# Side-chain swaps in a minibinder against DinB

The target is the damage-inducible protein DinB from an unclassified Pedobacter, possibly one domain of it: MTEKEITDYTKVADQYIIAIFNQSTVAQPEAAQLFSHVLNAQHIWGKRMLGLRPLYGVWELHSQEDFNKISEENFKLIYLALSETTSDQVIYYHNSKGIRYENRVDEILLHLFNHSTYHRGQVVTLLKKAGFEPPVTDYIILKRDQLL

The starting binder has 65 residues: MTGSEFFAQTALEDEFMTEEFLDLVEDNDTEALKKYFSKEQLAYLAEYYEGEDPEVAAKIRKVLQ

Modelled complex:
């Protein structure tokens, strides 16, 4: 599976979640809070891979009306990073305490995929508790149905 | 478990989230803590940290006052 294929899957899977937020006027503050974290991590790591400074931190809270726009902006950053880097290129960054770290692009992309998938499951749990039907985002199902 | 408790527990399981939360507490950034977390979420986190790091718990409880 190429880095582009993993990125494409993550984008599509997130779009199914965003569609639920777009259909609802009922407040789902914890689900929206957690999905904001998913979007924030994508933003931060997209910026880091490009050598750019993130615009906001991991805890930034976004209105659910903005989720689609932020997701589109995030994946533009990630796809640009794929085109401008190599998988084994080392990215340097600092944490919130100013400590310097380094990771390869392929490690960062794996982290982004895993992080988004992990929290997407938690978001689905909260949405189900709020009475919404969970979407099918299993990779193999989306492939079989030619939705990737 | 409430949705707020579930979210707070999730934050404790994600080191990226935990690291930034603890920075806000260490810096006494009361405005950010109140902006980003509900009172119920902060209460849950204060209770968790009572056993892990009582100084952190005390700082969180000051925000709730």
């Amino acid at each position: 599976m190429t880095e582009k294929e993993i990125t494409d899957y993550t984008k599509v899977a997130d779009q199914y979640i965003i569609a639920i937020f777009n259909q609802s006027t009922v407040a789902q503050p914890e689900a929206a809070q957690l999905f904001s974290h998913v979007l924030n991590a994508q933003h931060i790591w997209g910026k880091r891979m490009l050598g750019l400074r993130p615009l906001y931190g991991v805890w930034e809270l976004h209105s659910q009306e903005d989720f689609n726009k932020i997701s589109e902006e995030n994946f533009k950053l990630i796809y640009l990073a794929l085109s401008e880097t190599t998988s084994d290129q080392v990215i340097y960054y600092h944490n919130s305490k100013g400590i310097r770290y380094e990771n390869r692009v392929d490690e960062i992309l794996l982290h982004l995929f895993n992080h988004s998938t992990y929290h997407r499951g938690q978001v689905v749990t909260l949405l189900k508790k709020a009475g919404f039907e969970p979407p099918v985002t299993d990779y193999i199902i989306l492939k079989r149905d030619q939705l990737l | 478990m409430t949705g707020s408790e579930f979210f707070a527990q999730t934050a404790l399981e994600d080191e990226f989230m935990t690291e930034e939360f603890l920075d806000l507490v260490e810096d006494n950034d009361t405005e950010a803590l109140k902006k980003y977390f509900s009172k119920e979420q902060l209460a849950y986190l204060a209770e968790y940290y009572e056993g892990e790091d009582p100084e952190v718990a005390a700082k969180i409880r000051k925000v709730l006052q």

The site centers on the target's W59, surrounded by binder residues F7, A11, M17, F21, Y36 and F37. Nearby, the binder's first helix lies against target E30, L34 and Q122, and binder D14 hydrogen-bonds to target H37, H115 and H119. The binder's second helix reaches target N95, S96 and K97.

Every structure and binding change here is computed rather than measured. Each variant makes its swaps on the best design so far.

## G3→R + E26→D

Does G3→R + E26→D raise, lower or preserve binding? It is predicted to lower it, so the starting design stays. Binder G3, in the first helix, only grazes target E30 and L126, while binder E26, in the second, forms a salt bridge with target K97. Arginine adds bulk and aspartate shortens reach, but the variant cannot be placed reliably, and neither swap can be singled out.

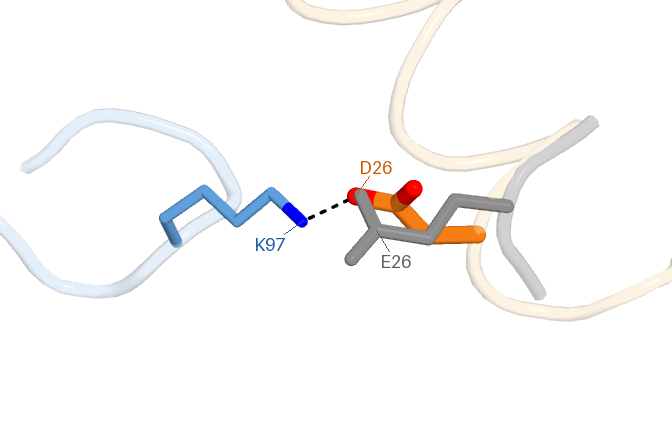
E26→D beside target K97, with the old side chain gray, the new one orange and the target's residues blue. Dashes in these pictures mark polar contacts in a single prediction; the discussion ignores those that don't recur across predictions.

## F37→L

Is F37→L harmful or helpful to the complex? Very helpful, by prediction, and it is carried forward. This loop position rests against target W59 with either side chain. Elsewhere, binder D14 and F16 gain packing against target H37. Perhaps the smaller leucine keeps the hydrophobic contact while letting the binder settle more closely.

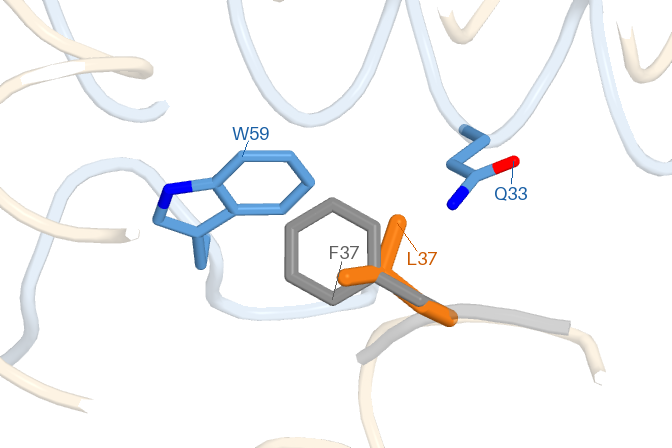
F37→L with target Q33 and W59.

## F7→L + F21→H

Which way does affinity move with F7→L + F21→H? Predicted affinity falls steeply, and the pair is dropped. Binder F7 spans target E30, Q33, L34 and W59, and binder F21 meets the same tryptophan from the second helix. No dependable arrangement emerges for the variant. A smaller side chain at 7 and a more polar one at 21 could each erode this hydrophobic cluster.

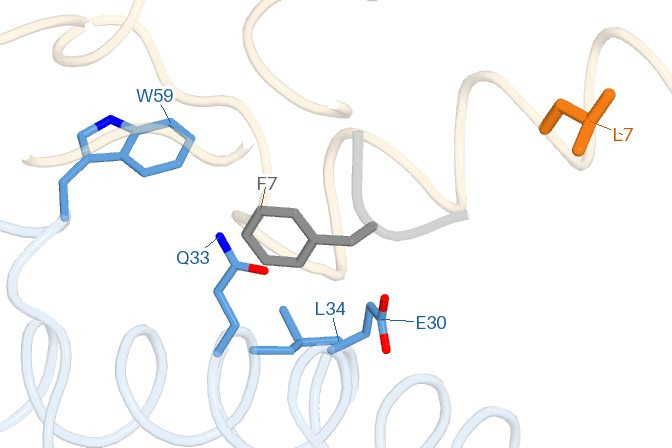
F7→L with target E30, Q33, L34 and W59, the variant laid onto the earlier design's pose.

## Y36→F

Would the Y36→F variant be preferred over the best design so far? No, their predicted binding is about equal, and tyrosine stays. From the third helix, either residue lies against target W59 and hydrogen-bonds to target Q33. That bond involves the backbone, so it survives the loss of the hydroxyl. Phenylalanine also touches target L61, to no evident benefit.

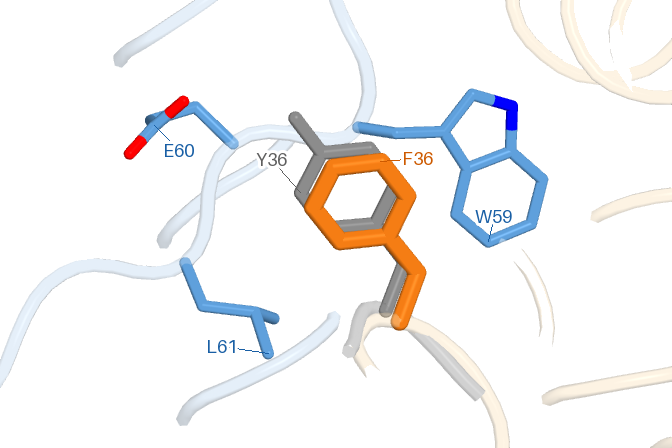
Y36→F with target W59, E60 and L61.

## A11→I

Is A11→I likely to harm binding? Yes, the predicted loss is large, so alanine stays. Binder A11 sets its methyl group against target W59 from the first helix. With isoleucine, the binder's placement becomes uncertain. A plausible reading is that this space cannot take a branched side chain, however hydrophobic.

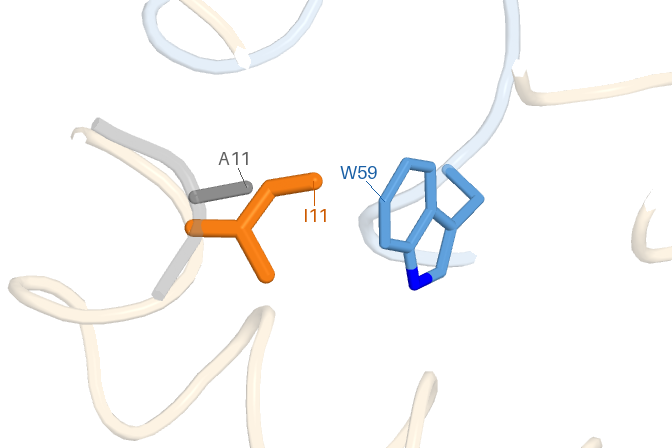
A11→I beside target W59.

## S4→N + F7→Y

Does S4→N + F7→Y strengthen, weaken or preserve binding? It weakens modelled binding, and neither swap is kept. In the first helix, asparagine retains serine's hydrogen bond to target E30 and adds packing there. Tyrosine keeps target Q33, L34 and W59 but loses E30, while binder F16 loses target H37 and A41. The added hydroxyl may shift the fit, though this pair cannot establish that.

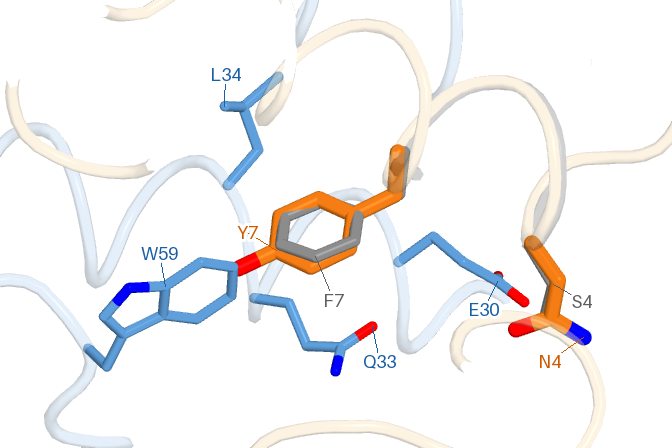
S4→N + F7→Y with target E30, Q33, L34 and W59.

## E13→Q

Does E13→Q hurt or help the complex? It is predicted to help, and it joins L37 in the best design so far. Both side chains hydrogen-bond from the first helix to target Y118, so the contacts do not explain the gain. Possibly a neutral amide costs less than a carboxylate to draw out of water.

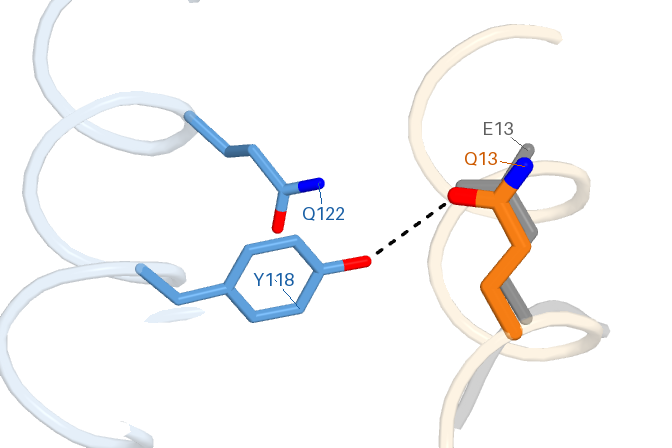
E13→Q with target Y118 and Q122.

## T10→V

Where does affinity go with T10→V? Computed affinity stays about level, and threonine remains. Both of these similarly shaped residues sit against target L34 and Q122, which suggests that this first-helix position relies more on shape than on a hydroxyl.

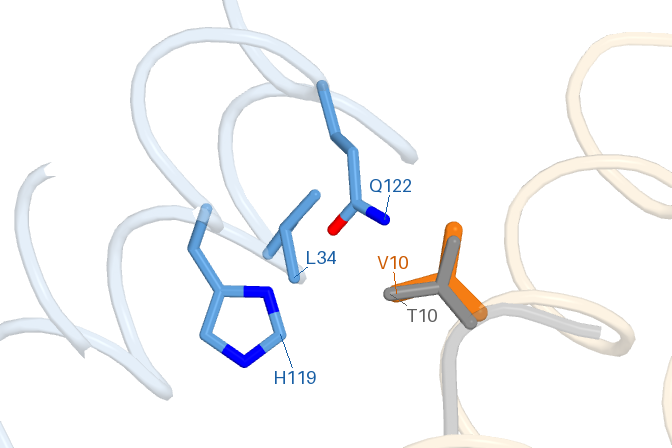
T10→V with target L34, H119 and Q122.

## F16→E + L37→F

Would F16→E + L37→F be preferred for engaging the target? No, the best design so far is predicted to bind far better, and it stands. Binder F16, in the second helix, covers target A41, I44, W45, R48 and V58. Glutamate keeps only the W45 packing but hydrogen-bonds to target W45 and H111. Binder position 37 still touches target W59, yet restoring phenylalanine undoes a strongly favorable swap, so we cannot pin the loss on glutamate.

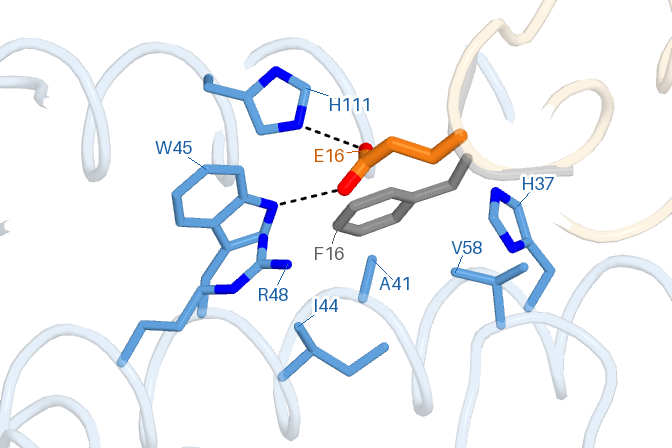
F16→E with target H37, A41, I44, W45, R48, V58 and H111.

## F7→Y + A11→E

Is F7→Y + A11→E likely to be harmful? Yes, binding is expected to suffer greatly, and both swaps are discarded. The original residues both touch target W59, whereas the variant has no trustworthy placement. A larger, charged group in alanine's space seems costly, but tyrosine may contribute too.

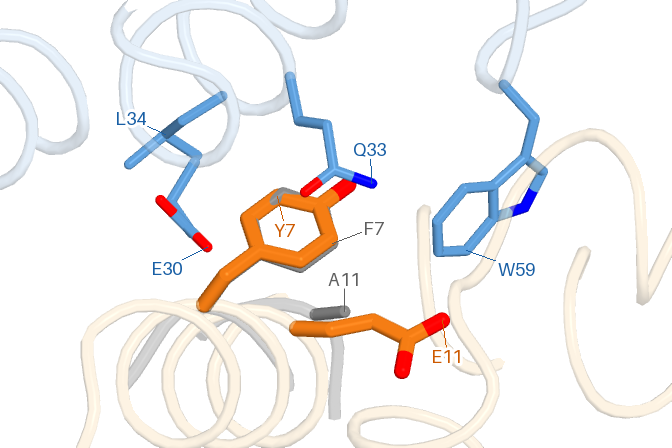
F7→Y + A11→E with target E30, Q33, L34 and W59.

## F7→Y

Does F7→Y alone raise, lower or preserve binding? It lowers predicted binding, so phenylalanine stays. The ring still meets target E30, Q33, L34 and W59, and the losses appear elsewhere. Binder M1 loses its backbone hydrogen bond to target K129, while binder F6 and T10 lose target T125 and L34, respectively. Accommodating the hydroxyl may nudge the whole first helix.

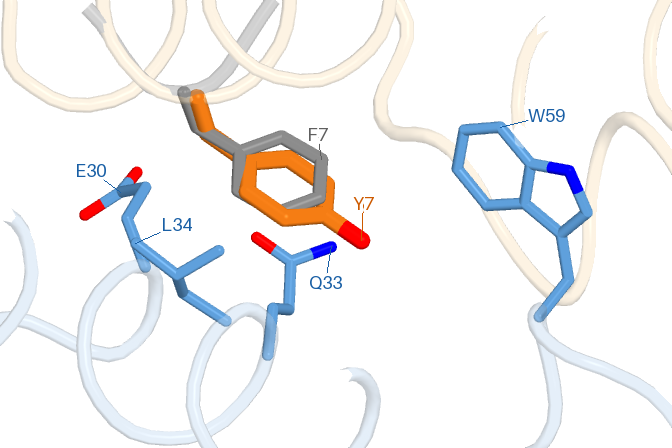
F7→Y with target E30, Q33, L34 and W59.

## G3→A + D14→S

Is G3→A + D14→S harmful or helpful? Harmful, by prediction, and it is set aside. Alanine turns a glancing contact with target E30 into packing. In the loop, however, serine gives up aspartate's hydrogen bonds to target H37, H115 and H119 and merely brushes H37. Binder M1 also loses target K129, and binder F16 loses target R48. Serine, short and neutral, is the likelier cause, although it is not tested alone.

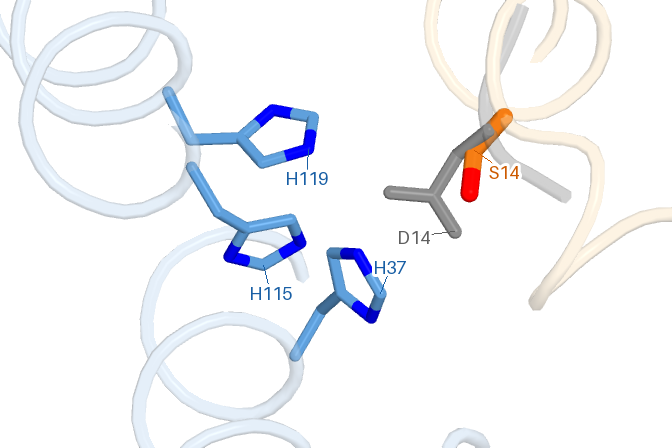
D14→S with target H37, H115 and H119.

## E19→S

Which direction does affinity take with E19→S? Predicted affinity stays roughly put, and glutamate is retained. Binder E19, in the second helix, touches and hydrogen-bonds to target N95, while serine makes no lasting contact. Binder A11 also loses its packing with target W59, and binder Q13 and E20 lose hydrogen bonds to target Y118 and V58. The contacts leave unexplained why this costs so little.

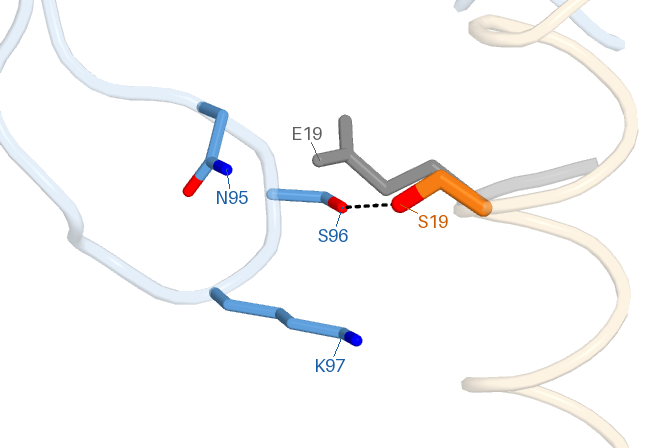
E19→S with target N95, S96 and K97.

## F16→E + E26→D

Would F16→E + E26→D be preferred over the best design so far? Yes, it is predicted to bind better, and both swaps are carried forward. Glutamate again trades broad packing for hydrogen bonds to target W45 and H111, whose ring NH groups can donate to a carboxylate. Aspartate keeps the salt bridge with target K97, and binder E20 gains packing against target G57.

Neither swap earns the credit alone. Each has appeared in a losing pair, however, which now casts suspicion on their earlier partners, L37→F and G3→R.

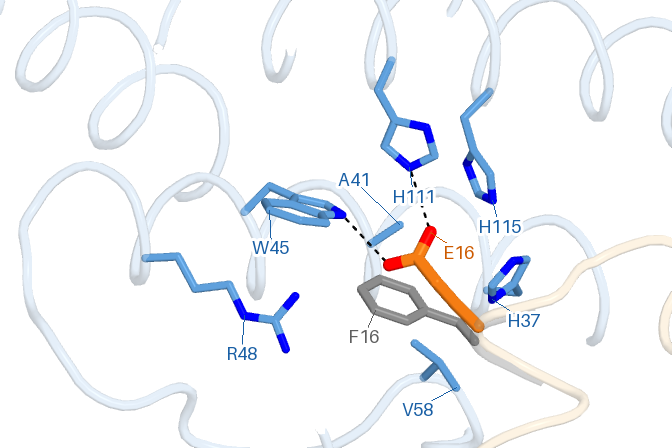
F16→E with target H37, A41, W45, R48, V58, H111 and H115.

## Y36→D

Is Y36→D likely to damage binding? Yes, the modelled damage is severe, and tyrosine stays. Binder Y36 now lies across target W59, E60 and L61. Aspartate keeps the backbone hydrogen bond to target Q33 and the W59 contact, but loses the other packing and puts a negative charge near target E60. Repulsion and lost surface probably outweigh a new contact between binder E20 and target W59.

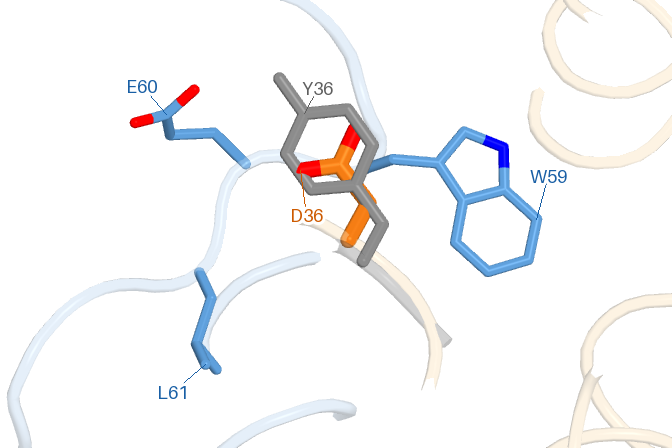
Y36→D with target W59, E60 and L61.

## E20→N

Does E20→N increase, reduce or preserve binding? It reduces computed binding and is not adopted. From the second helix, binder E20 lies along target G57 and V58 and hydrogen-bonds to the V58 backbone. Asparagine touches target V58 and W59 but lacks that bond, perhaps because it is too short.

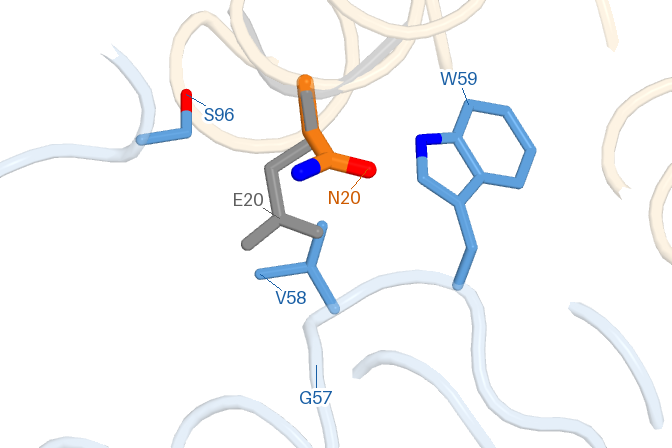
E20→N with target G57, V58, W59 and S96.

## F7→R

Is F7→R harmful or helpful to the complex? Very harmful, by prediction, so phenylalanine remains. Where the ring covers target E30, Q33, L34 and W59, arginine finds no stable partner. Binder S4 loses its hydrogen bonds to target E30, and binder F6 loses target Q122. Meanwhile, binder L12 reaches target W59, and binder Q13 reaches target L34 and Q122. This suggests that the helix shifts rather than bury a charge.

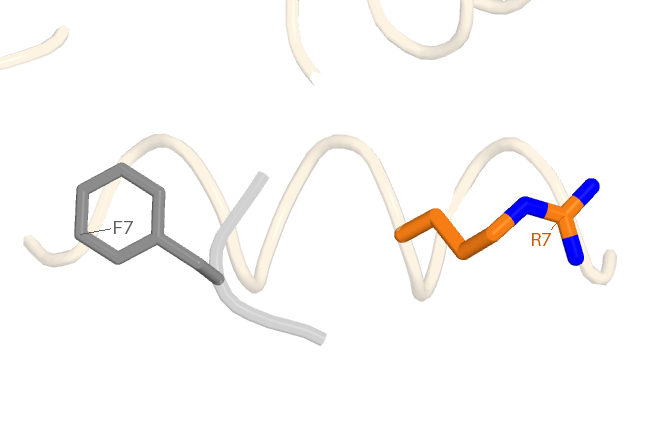
F7→R with the old binder laid onto the new pose and no target residue close enough to draw.

## What DinB wants from a binder

The best design overall carries E13→Q + F16→E + E26→D + F37→L and is predicted to bind far better than the start, with a confidently modelled interface: MTGSEFFAQTALQDEEMTEEFLDLVDDNDTEALKKYLSKEQLAYLAEYYEGEDPEVAAKIRKVLQ

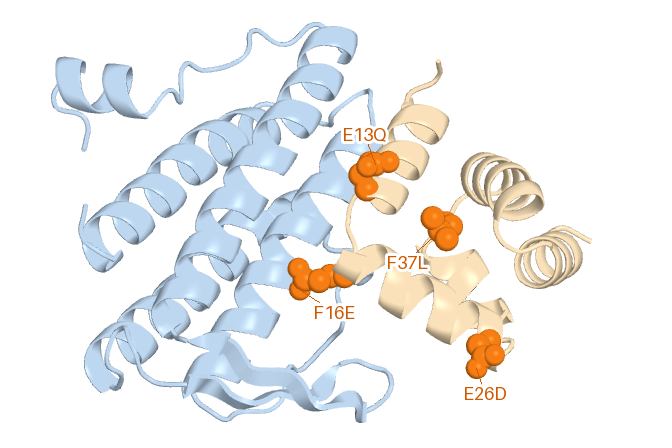
The final complex, with the target pale blue, the binder pale orange and the side chains that differ from the start as orange spheres.

The predictions favor a closely fitted hydrophobic cluster around target W59: phenylalanine at binder position 7, small alanine at 11, an aromatic ring at 36, and leucine over phenylalanine at 37. Binder M17 and F21 complete the cluster, though neither is tested alone.

Around it, they favor polar groups that reach their partners: binder D14 at the target's histidines, and binder E20 at the backbone of target V58. Binder E16, facing target W45 and H111, is favored together with binder D26, facing target K97. Glutamine is preferred to glutamate at binder position 13, although its bond to target Y118 does not persist in the final complex. Binder position 10 tolerates valine, and 19 tolerates serine.

The predictions argue against a hydroxyl or positive charge at binder position 7, bulk at 11, a negative charge at 36, and shorter, neutral side chains at 20 and probably 14.